# Editing a minibinder against SsgA

The target is the sporulation and cell division protein SsgA from Pseudonocardia.

Target sequence: MRDVTNIICKQTVFELIAPDSTVTVNVELTYSFRDPFAVEASFRTGNSQPVVWVFARDLLADGLTEATGDGDVTVAPIGHGQVELVLTSPSGHARFHADAAELSSFLEHTYAAVPEGAEYSWLDFDAALTELLDEKARD

Starting binder sequence: MEEEAERLEELLDRLPEEERRRVENFILRAIVARLYMLPDVRRYPAYPPEDPDALERYRERQVDLLRRKNPDLSEEDAREIVDAYVDLLRR

Predicted structure:
Amino acid sequence: MRDVTNIICKQTVFELIAPDSTVTVNVELTYSFRDPFAVEASFRTGNSQPVVWVFARDLLADGLTEATGDGDVTVAPIGHGQVELVLTSPSGHARFHADAAELSSFLEHTYAAVPEGAEYSWLDFDAALTELLDEKARD
Amino acid sequence: MEEEAERLEELLDRLPEEERRRVENFILRAIVARLYMLPDVRRYPAYPPEDPDALERYRERQVDLLRRKNPDLSEEDAREIVDAYVDLLRR
């Protein structure tokens, strides 16, 4: 059983930008109320297993209006209703263009369900702190 | 309990309930990233970086952001809160 009220999903496409080509990639955006600070993007390319990236909801949201991020994930508007996402890993980087309106619509649904600043209501601060301390004690 | 965690709880205990919840929410962004997102989040802006110069900029930015969201918080208290949770996460 999937609890629809605890997950928001959107199917969309990103354009993967390569030196000599552009490839349309199917992407599923997922927001789980159990991970209320994060967004999951699942990239399906051909018949291999999807590649999954998890990044901050607020990084994606801020990136719709200004260049945001300075690490493995950057998001920036590039005009014509589009946003560029750059995902970097040890093996290289991938540059994607996506429709800003589709990203905005997805985020608006997540913020309607869990407003900025209210994410704590889906988590337990004391439990999270305890789990962190237990992890550190085990090394 | 680790010294940084005890200090953080002491600082939070001094805050009014509504402000405490906002500060807890602010800190949770980094704790959750540590616990559940690190391999995939990679240098997530809410999580402290390892590079010393970047870490200093992160601390300053977090202090400014925390005070903007919590105007009654003094700079000294905001800095102590940020230092406590950053030190907790880096160990």

All structures and binding outcomes here are computed predictions, not measurements.

## Step 1: Arg91Gln

The Arg91Gln variant's predicted binding is on par with that of the starting design, which remains the reference. Arginine and glutamine alike only graze target Lys136 from the binder's C-terminus. Binder Tyr44 gains contact with target Leu59 and Thr68, without evident benefit.

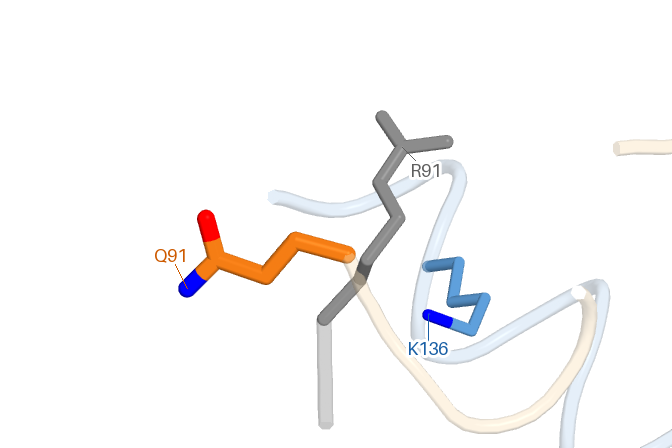
Arg91Gln near target Lys136, with the old side chain gray, the new one orange and the target residue blue. The close-ups each come from a single predicted structure, whose polar contacts are dashed; the text counts only contacts that most of the models share.

## Step 2: Pro45Val

The Pro45Val variant's modelled affinity probably stays level with the reference. This binder loop position trades a glancing contact with target Leu59 for an equally faint one with target Ala56. Proline stays.

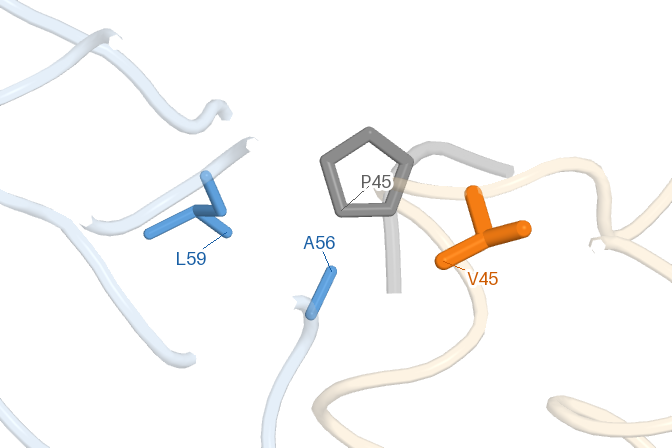
Pro45Val with target Ala56 and Leu59.

## Step 3: Asp40Val

For Asp40Val, predicted binding is higher. The binder's loop aspartate has no stable partner, while valine brushes target Ala56. So light a contact hardly explains the gain, though removing a negative charge near an acidic target surface may help. This variant becomes the reference.

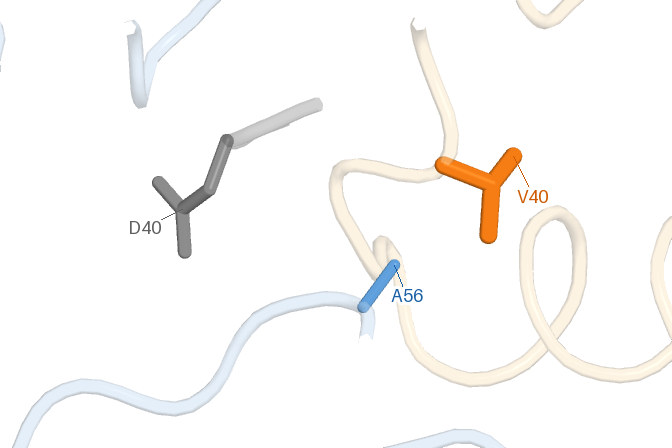
Asp40Val near target Ala56, with the old binder laid onto the new pose.

## Step 4: Lys69Glu

The model's output for Lys69Glu is severely impaired binding. Lysine in binder helix 3 forms a salt bridge with target Glu116, whereas the variant cannot be placed reliably. Reversing the charge likely turns attraction into repulsion. The edit is dropped.

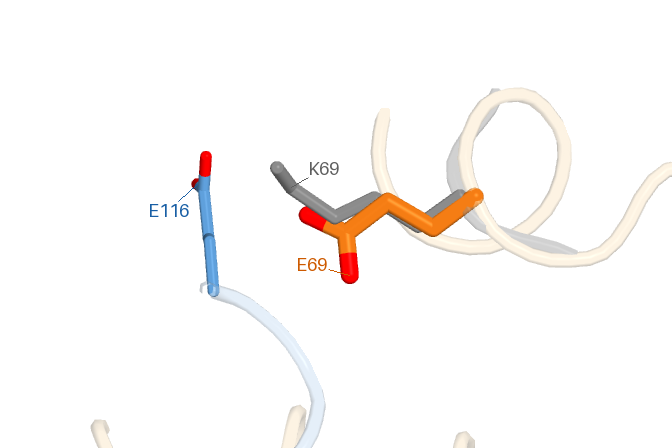
Lys69Glu laid onto the earlier pose, beside target Glu116.

## Step 5: Arg21Ile

With Arg21Ile in place, the binder is predicted to underperform the reference by a wide margin. Either side chain rests against target Tyr120 from helix 2, but the pose shifts and binder Leu38 loses target Ala38, Val54 and Phe55. The shorter, branched isoleucine may seat the helix differently. Arginine stays.

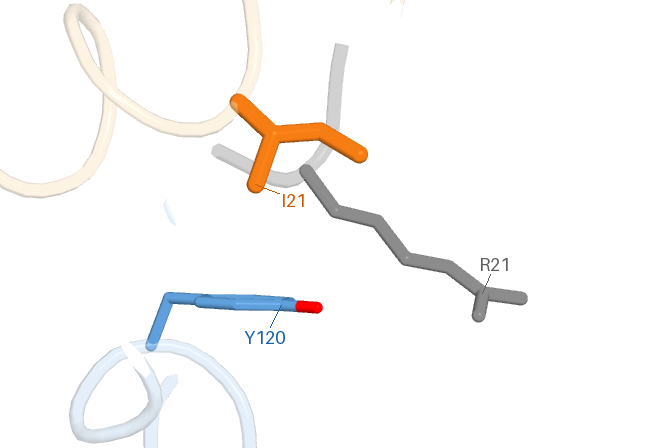
Arg21Ile with target Tyr120.

## Step 6: Arg34Tyr

The Arg34Tyr variant's computed binding is weaker than that of the reference. Arginine in binder helix 2 pairs with target Glu135. Tyrosine instead lies against target Leu132 and Lys136 and hydrogen-bonds to Asp139. The binder shifts, gaining C-terminal contacts while its Leu38 again loses its packing. The exchange appears unfavorable, and the reference stands.

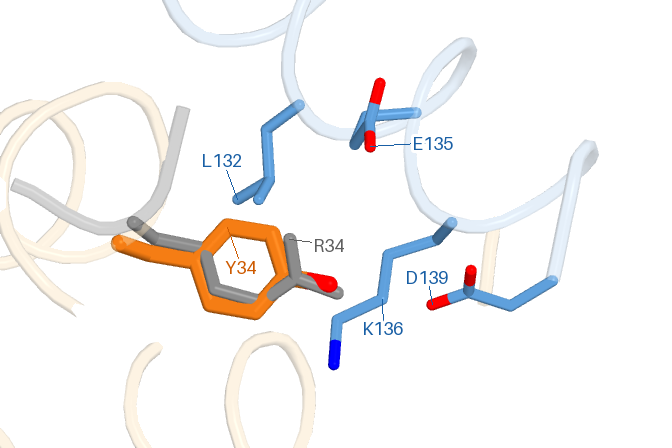
Arg34Tyr with target Leu132, Glu135, Lys136 and Asp139.

## Step 7: Met1Tyr and Leu28Tyr

With Met1Tyr and Leu28Tyr together, predicted affinity probably sinks far below the reference. The binder's N-terminal Met1 touches target Lys136, and its Leu28, in helix 2, nestles among target Phe37, Tyr120, Leu123 and Phe125. The variant has no dependable pose. A larger, more polar tyrosine could crowd that hydrophobic pocket, but the two edits' effects cannot be separated. Neither is kept.

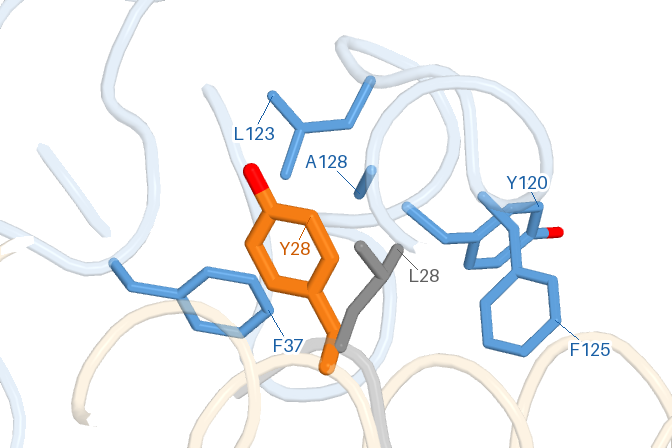
Leu28Tyr laid onto the earlier pose, among target Phe37, Tyr120, Leu123, Phe125 and Ala128.

## Step 8: Leu8Gln

For Leu8Gln, expected binding is much lower. Leucine in binder helix 1 only skims target Phe125, yet glutamine leaves the docking uncertain. The contact alone does not explain this; a polar side chain may disturb packing between the binder's own helices. Leucine stays.

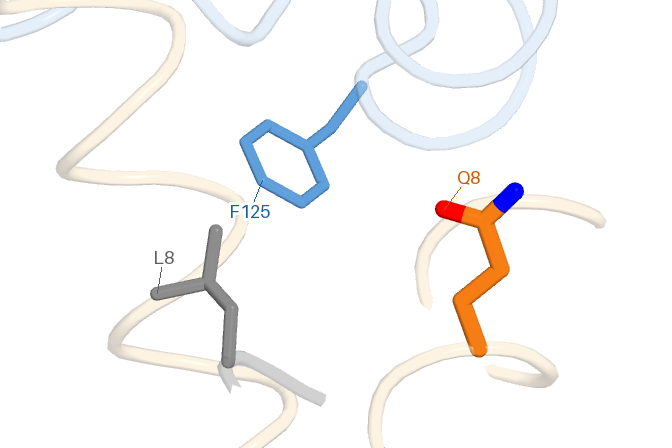
Leu8Gln laid onto the earlier pose, near target Phe125.

## Step 9: Arg29Lys and Val41Thr

Modelling Arg29Lys with Val41Thr gives improved binding. In binder helix 2, lysine preserves arginine's contact with target Phe37 and its salt bridge to target Asp58. In the following loop, valine's packing against target Leu59 and Gly69 gives way to a hydrogen bond from threonine to target Thr68. Binder Arg42 also gains a hydrogen bond to the backbone of target Gly69. These polar contacts may help, although neither edit is tested alone. Both enter the reference.

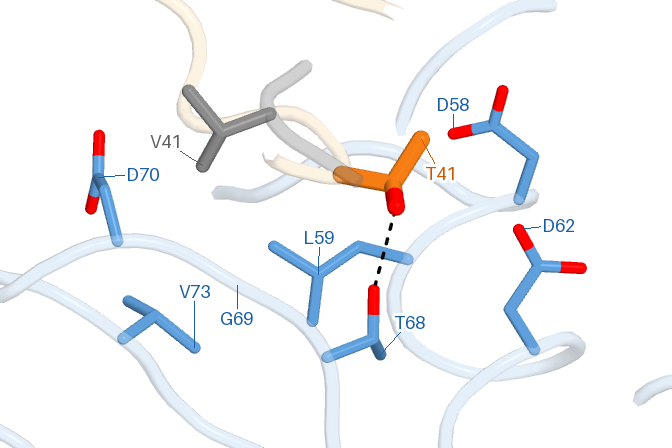
Val41Thr with target residues including Leu59, Asp62, Thr68 and Gly69.

## Step 10: Leu35Ala

With Leu35Ala in place, the binder is expected to underperform the reference. Leucine reaches from helix 2 to target Glu131, Leu132 and Glu135, while alanine holds no lasting contact. Binder Ile31 also loses target Leu129, and binder Tyr36 loses its hydrogen bond to target Glu131. Leucine's bulk seems to steady this whole patch, and it is retained.

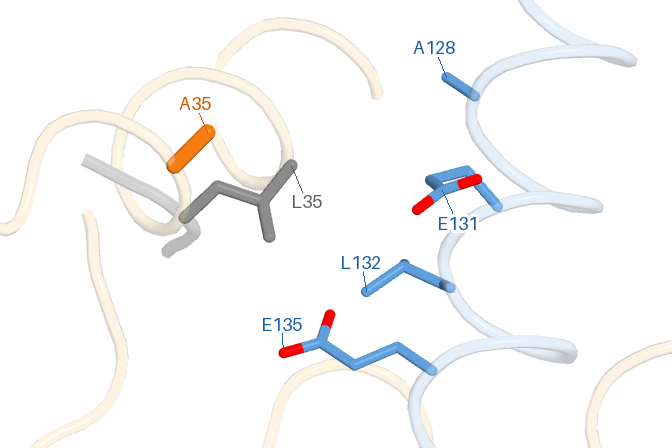
Leu35Ala with target Ala128, Glu131, Leu132 and Glu135.

## Step 11: Leu28Trp

The Leu28Trp variant's predicted binding is far weaker than that of the reference. Leucine fits among target Phe37, Tyr120, Leu123 and Phe125, but tryptophan yields no convincing placement. This single edit suggests the pocket lacks room for a large ring, consistent with step 7. The reference is unchanged.

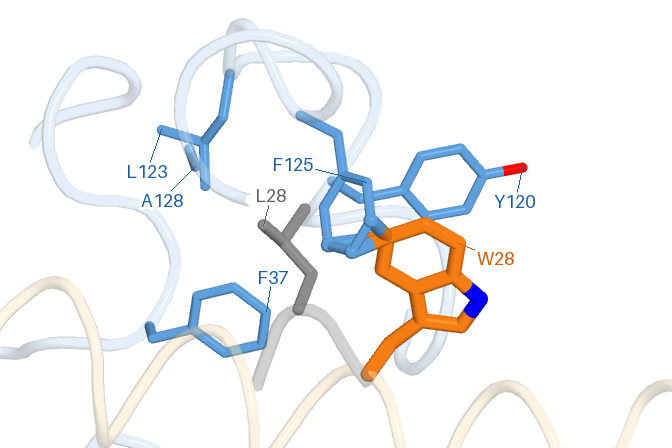
Leu28Trp with target Phe37, Tyr120, Leu123, Phe125 and Ala128.

## Step 12: Arg34Lys

The Arg34Lys variant's computed affinity probably falls far below the reference. Arginine, despite the like charge of nearby target Lys136, leans on target Leu132 and bridges to Glu135. Lysine loses the bridge and scarcely reaches Leu132. Binder Arg42 also loses its bond to target Gly69, though the binder's C-terminus gains contacts. Positive charge alone seems insufficient without arginine's reach and broad guanidinium group. The edit is dropped.

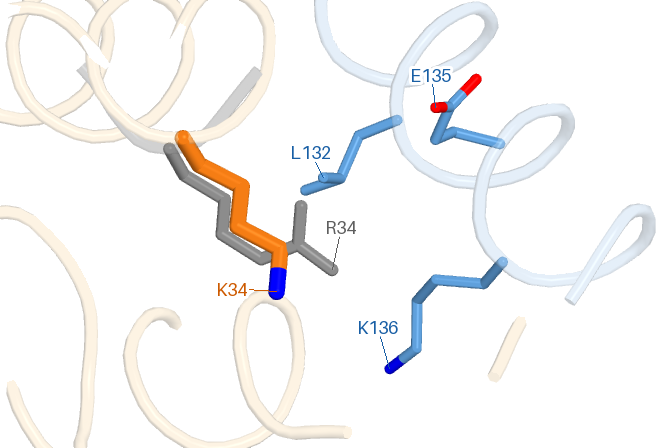
Arg34Lys with target Leu132, Glu135 and Lys136.

## Step 13: Leu88Asp and Arg90Asp

For Leu88Asp with Arg90Asp, modelled binding is much lower. Binder Leu88, in helix 4, lightly touches target Leu129, Leu132, Leu133 and Lys136, and binder Arg90 hydrogen-bonds through its backbone to that lysine. The variant finds no reliable position. Carboxylates are plausibly costly beside this leucine-rich patch, but either edit could be responsible. Neither is carried forward.

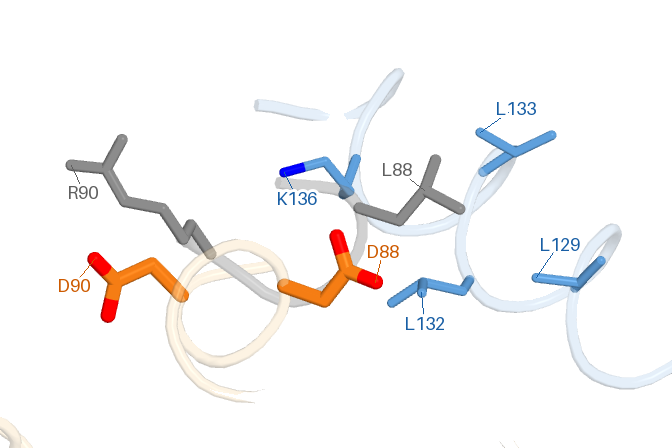
Leu88Asp and Arg90Asp laid onto the earlier pose, with target Leu129, Leu132, Leu133 and Lys136.

## Step 14: Glu24Phe

The prediction for Glu24Phe is greatly impaired binding. Glutamate in binder helix 2 lies against target Phe125, and with phenylalanine the pose becomes uncertain. Aromatic rings can stack favorably, but a rigid ring may not fit where the flexible glutamate does. Glutamate stays.

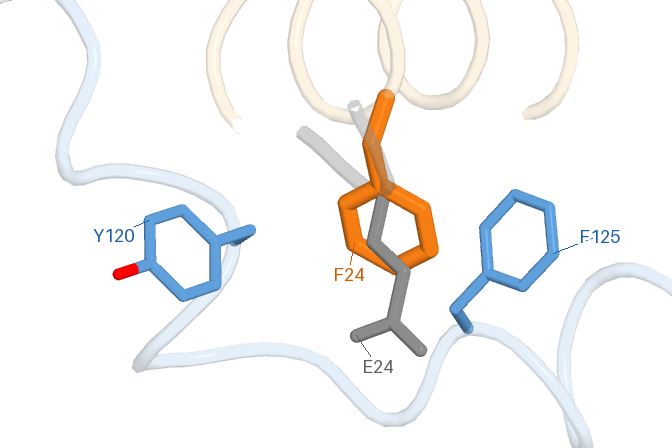
Glu24Phe with target Tyr120 and Phe125.

## Step 15: Arg34Glu

With Arg34Glu in place, the binder underperforms the reference in the model. Glutamate keeps contact with target Leu132 and forms a salt bridge with target Lys136, but faces the like charge of target Glu135. Binder Leu89 and Arg91 gain contacts, while its Leu38, Arg42 and Arg90 lose some. Tyrosine, lysine and glutamate all forfeit the Glu135 bridge, a likely shared cost. Lysine also loosens from Leu132, perhaps explaining its larger drop. Arginine stays.

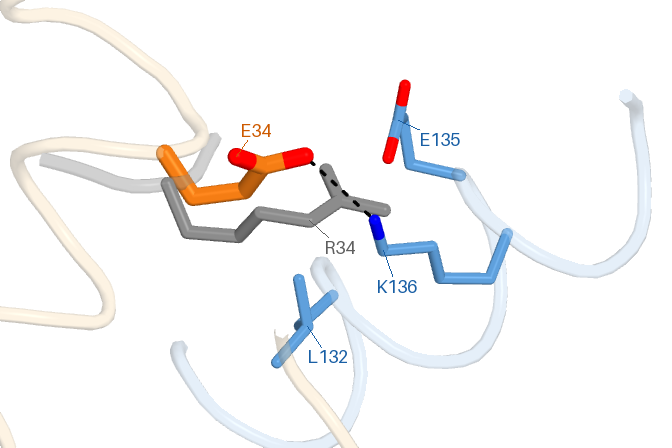
Arg34Glu with target Leu132, Glu135 and Lys136.

## Step 16: Met1Gly

The Met1Gly variant's predicted binding is stronger than that of the reference. Methionine at the binder's N-terminus rests on target Lys136, whereas glycine, with no side chain, just brushes target Leu133. These contacts do not explain the improvement. The variant becomes the reference.

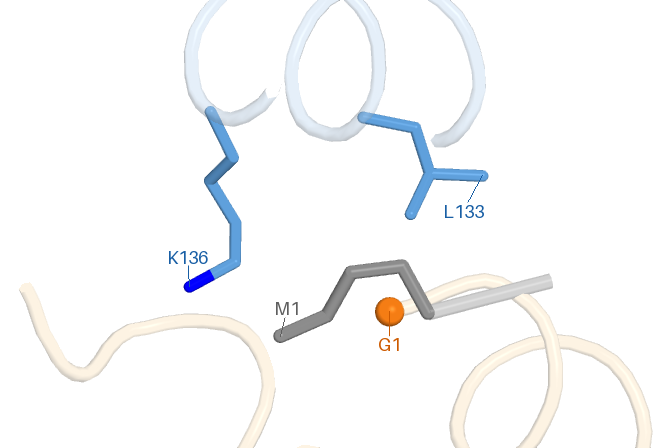
Met1Gly with target Leu133 and Lys136.

## Step 17: Lys29Met

The Lys29Met variant's expected affinity probably sinks below the reference. Methionine keeps lysine's packing against target Phe37 but cannot form the salt bridge to target Asp58, and binder Arg42 loses its backbone hydrogen bond to target Thr68. Since arginine and lysine both make the bridge, positive charge appears to matter here. Lysine stays.

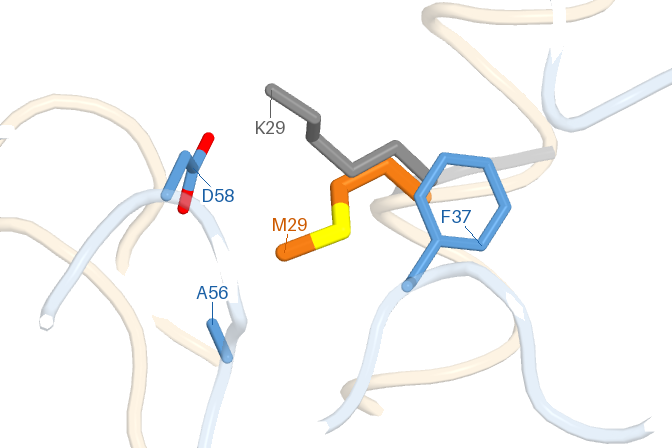
Lys29Met with target Phe37, Ala56 and Asp58.

## The resulting design

The best design is the reference from step 16, carrying Met1Gly, Arg29Lys, Asp40Val and Val41Thr. It is predicted to bind far better than the starting design, with a confidently modelled interface.

Final binder sequence: GEEEAERLEELLDRLPEEERRRVENFILKAIVARLYMLPVTRRYPAYPPEDPDALERYRERQVDLLRRKNPDLSEEDAREIVDAYVDLLRR

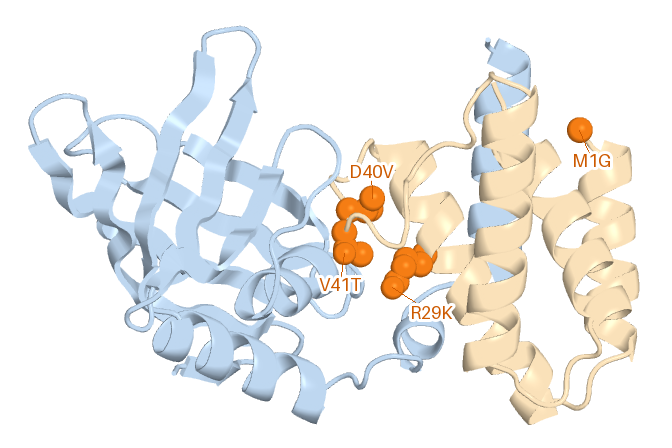
The final complex, with the target pale blue, the binder pale orange and the side chains that differ from the start as orange spheres.

## What the predictions favor against SsgA

Binder helix 2 carries much of the modelled interface. The predictions favor leucine at position 28, in the pocket of target Phe37, Tyr120, Leu123 and Phe125, and substantial aliphatic side chains at positions 31 and 35 against target Leu132. Binder Asn25, which is not varied, adds hydrogen bonds to target Glu119 and Tyr120.

Around this core, the predictions favor positive binder residues facing target acids: lysine or arginine at 29 for Asp58, specifically arginine at 34 for Glu135, and lysine at 69 for Glu116. In the favored binder loop, Leu38 lies against target strands, the backbones of Pro39 and an uncharged Val40 hydrogen-bond to target Ala56 and Asp70 respectively, and the small, polar Thr41 bonds to target Asp62 and Thr68. Glycine is preferred to methionine at the binder's N-terminus.

The predictions argue against aromatic rings at binder positions 24 and 28, isoleucine at 21, a polar glutamine at 8, shrinking Leu35, and a pair of acids at 88 and 90. They also disfavor giving up the salt bridges at 29, 34 or 69, even when new contacts appear in exchange.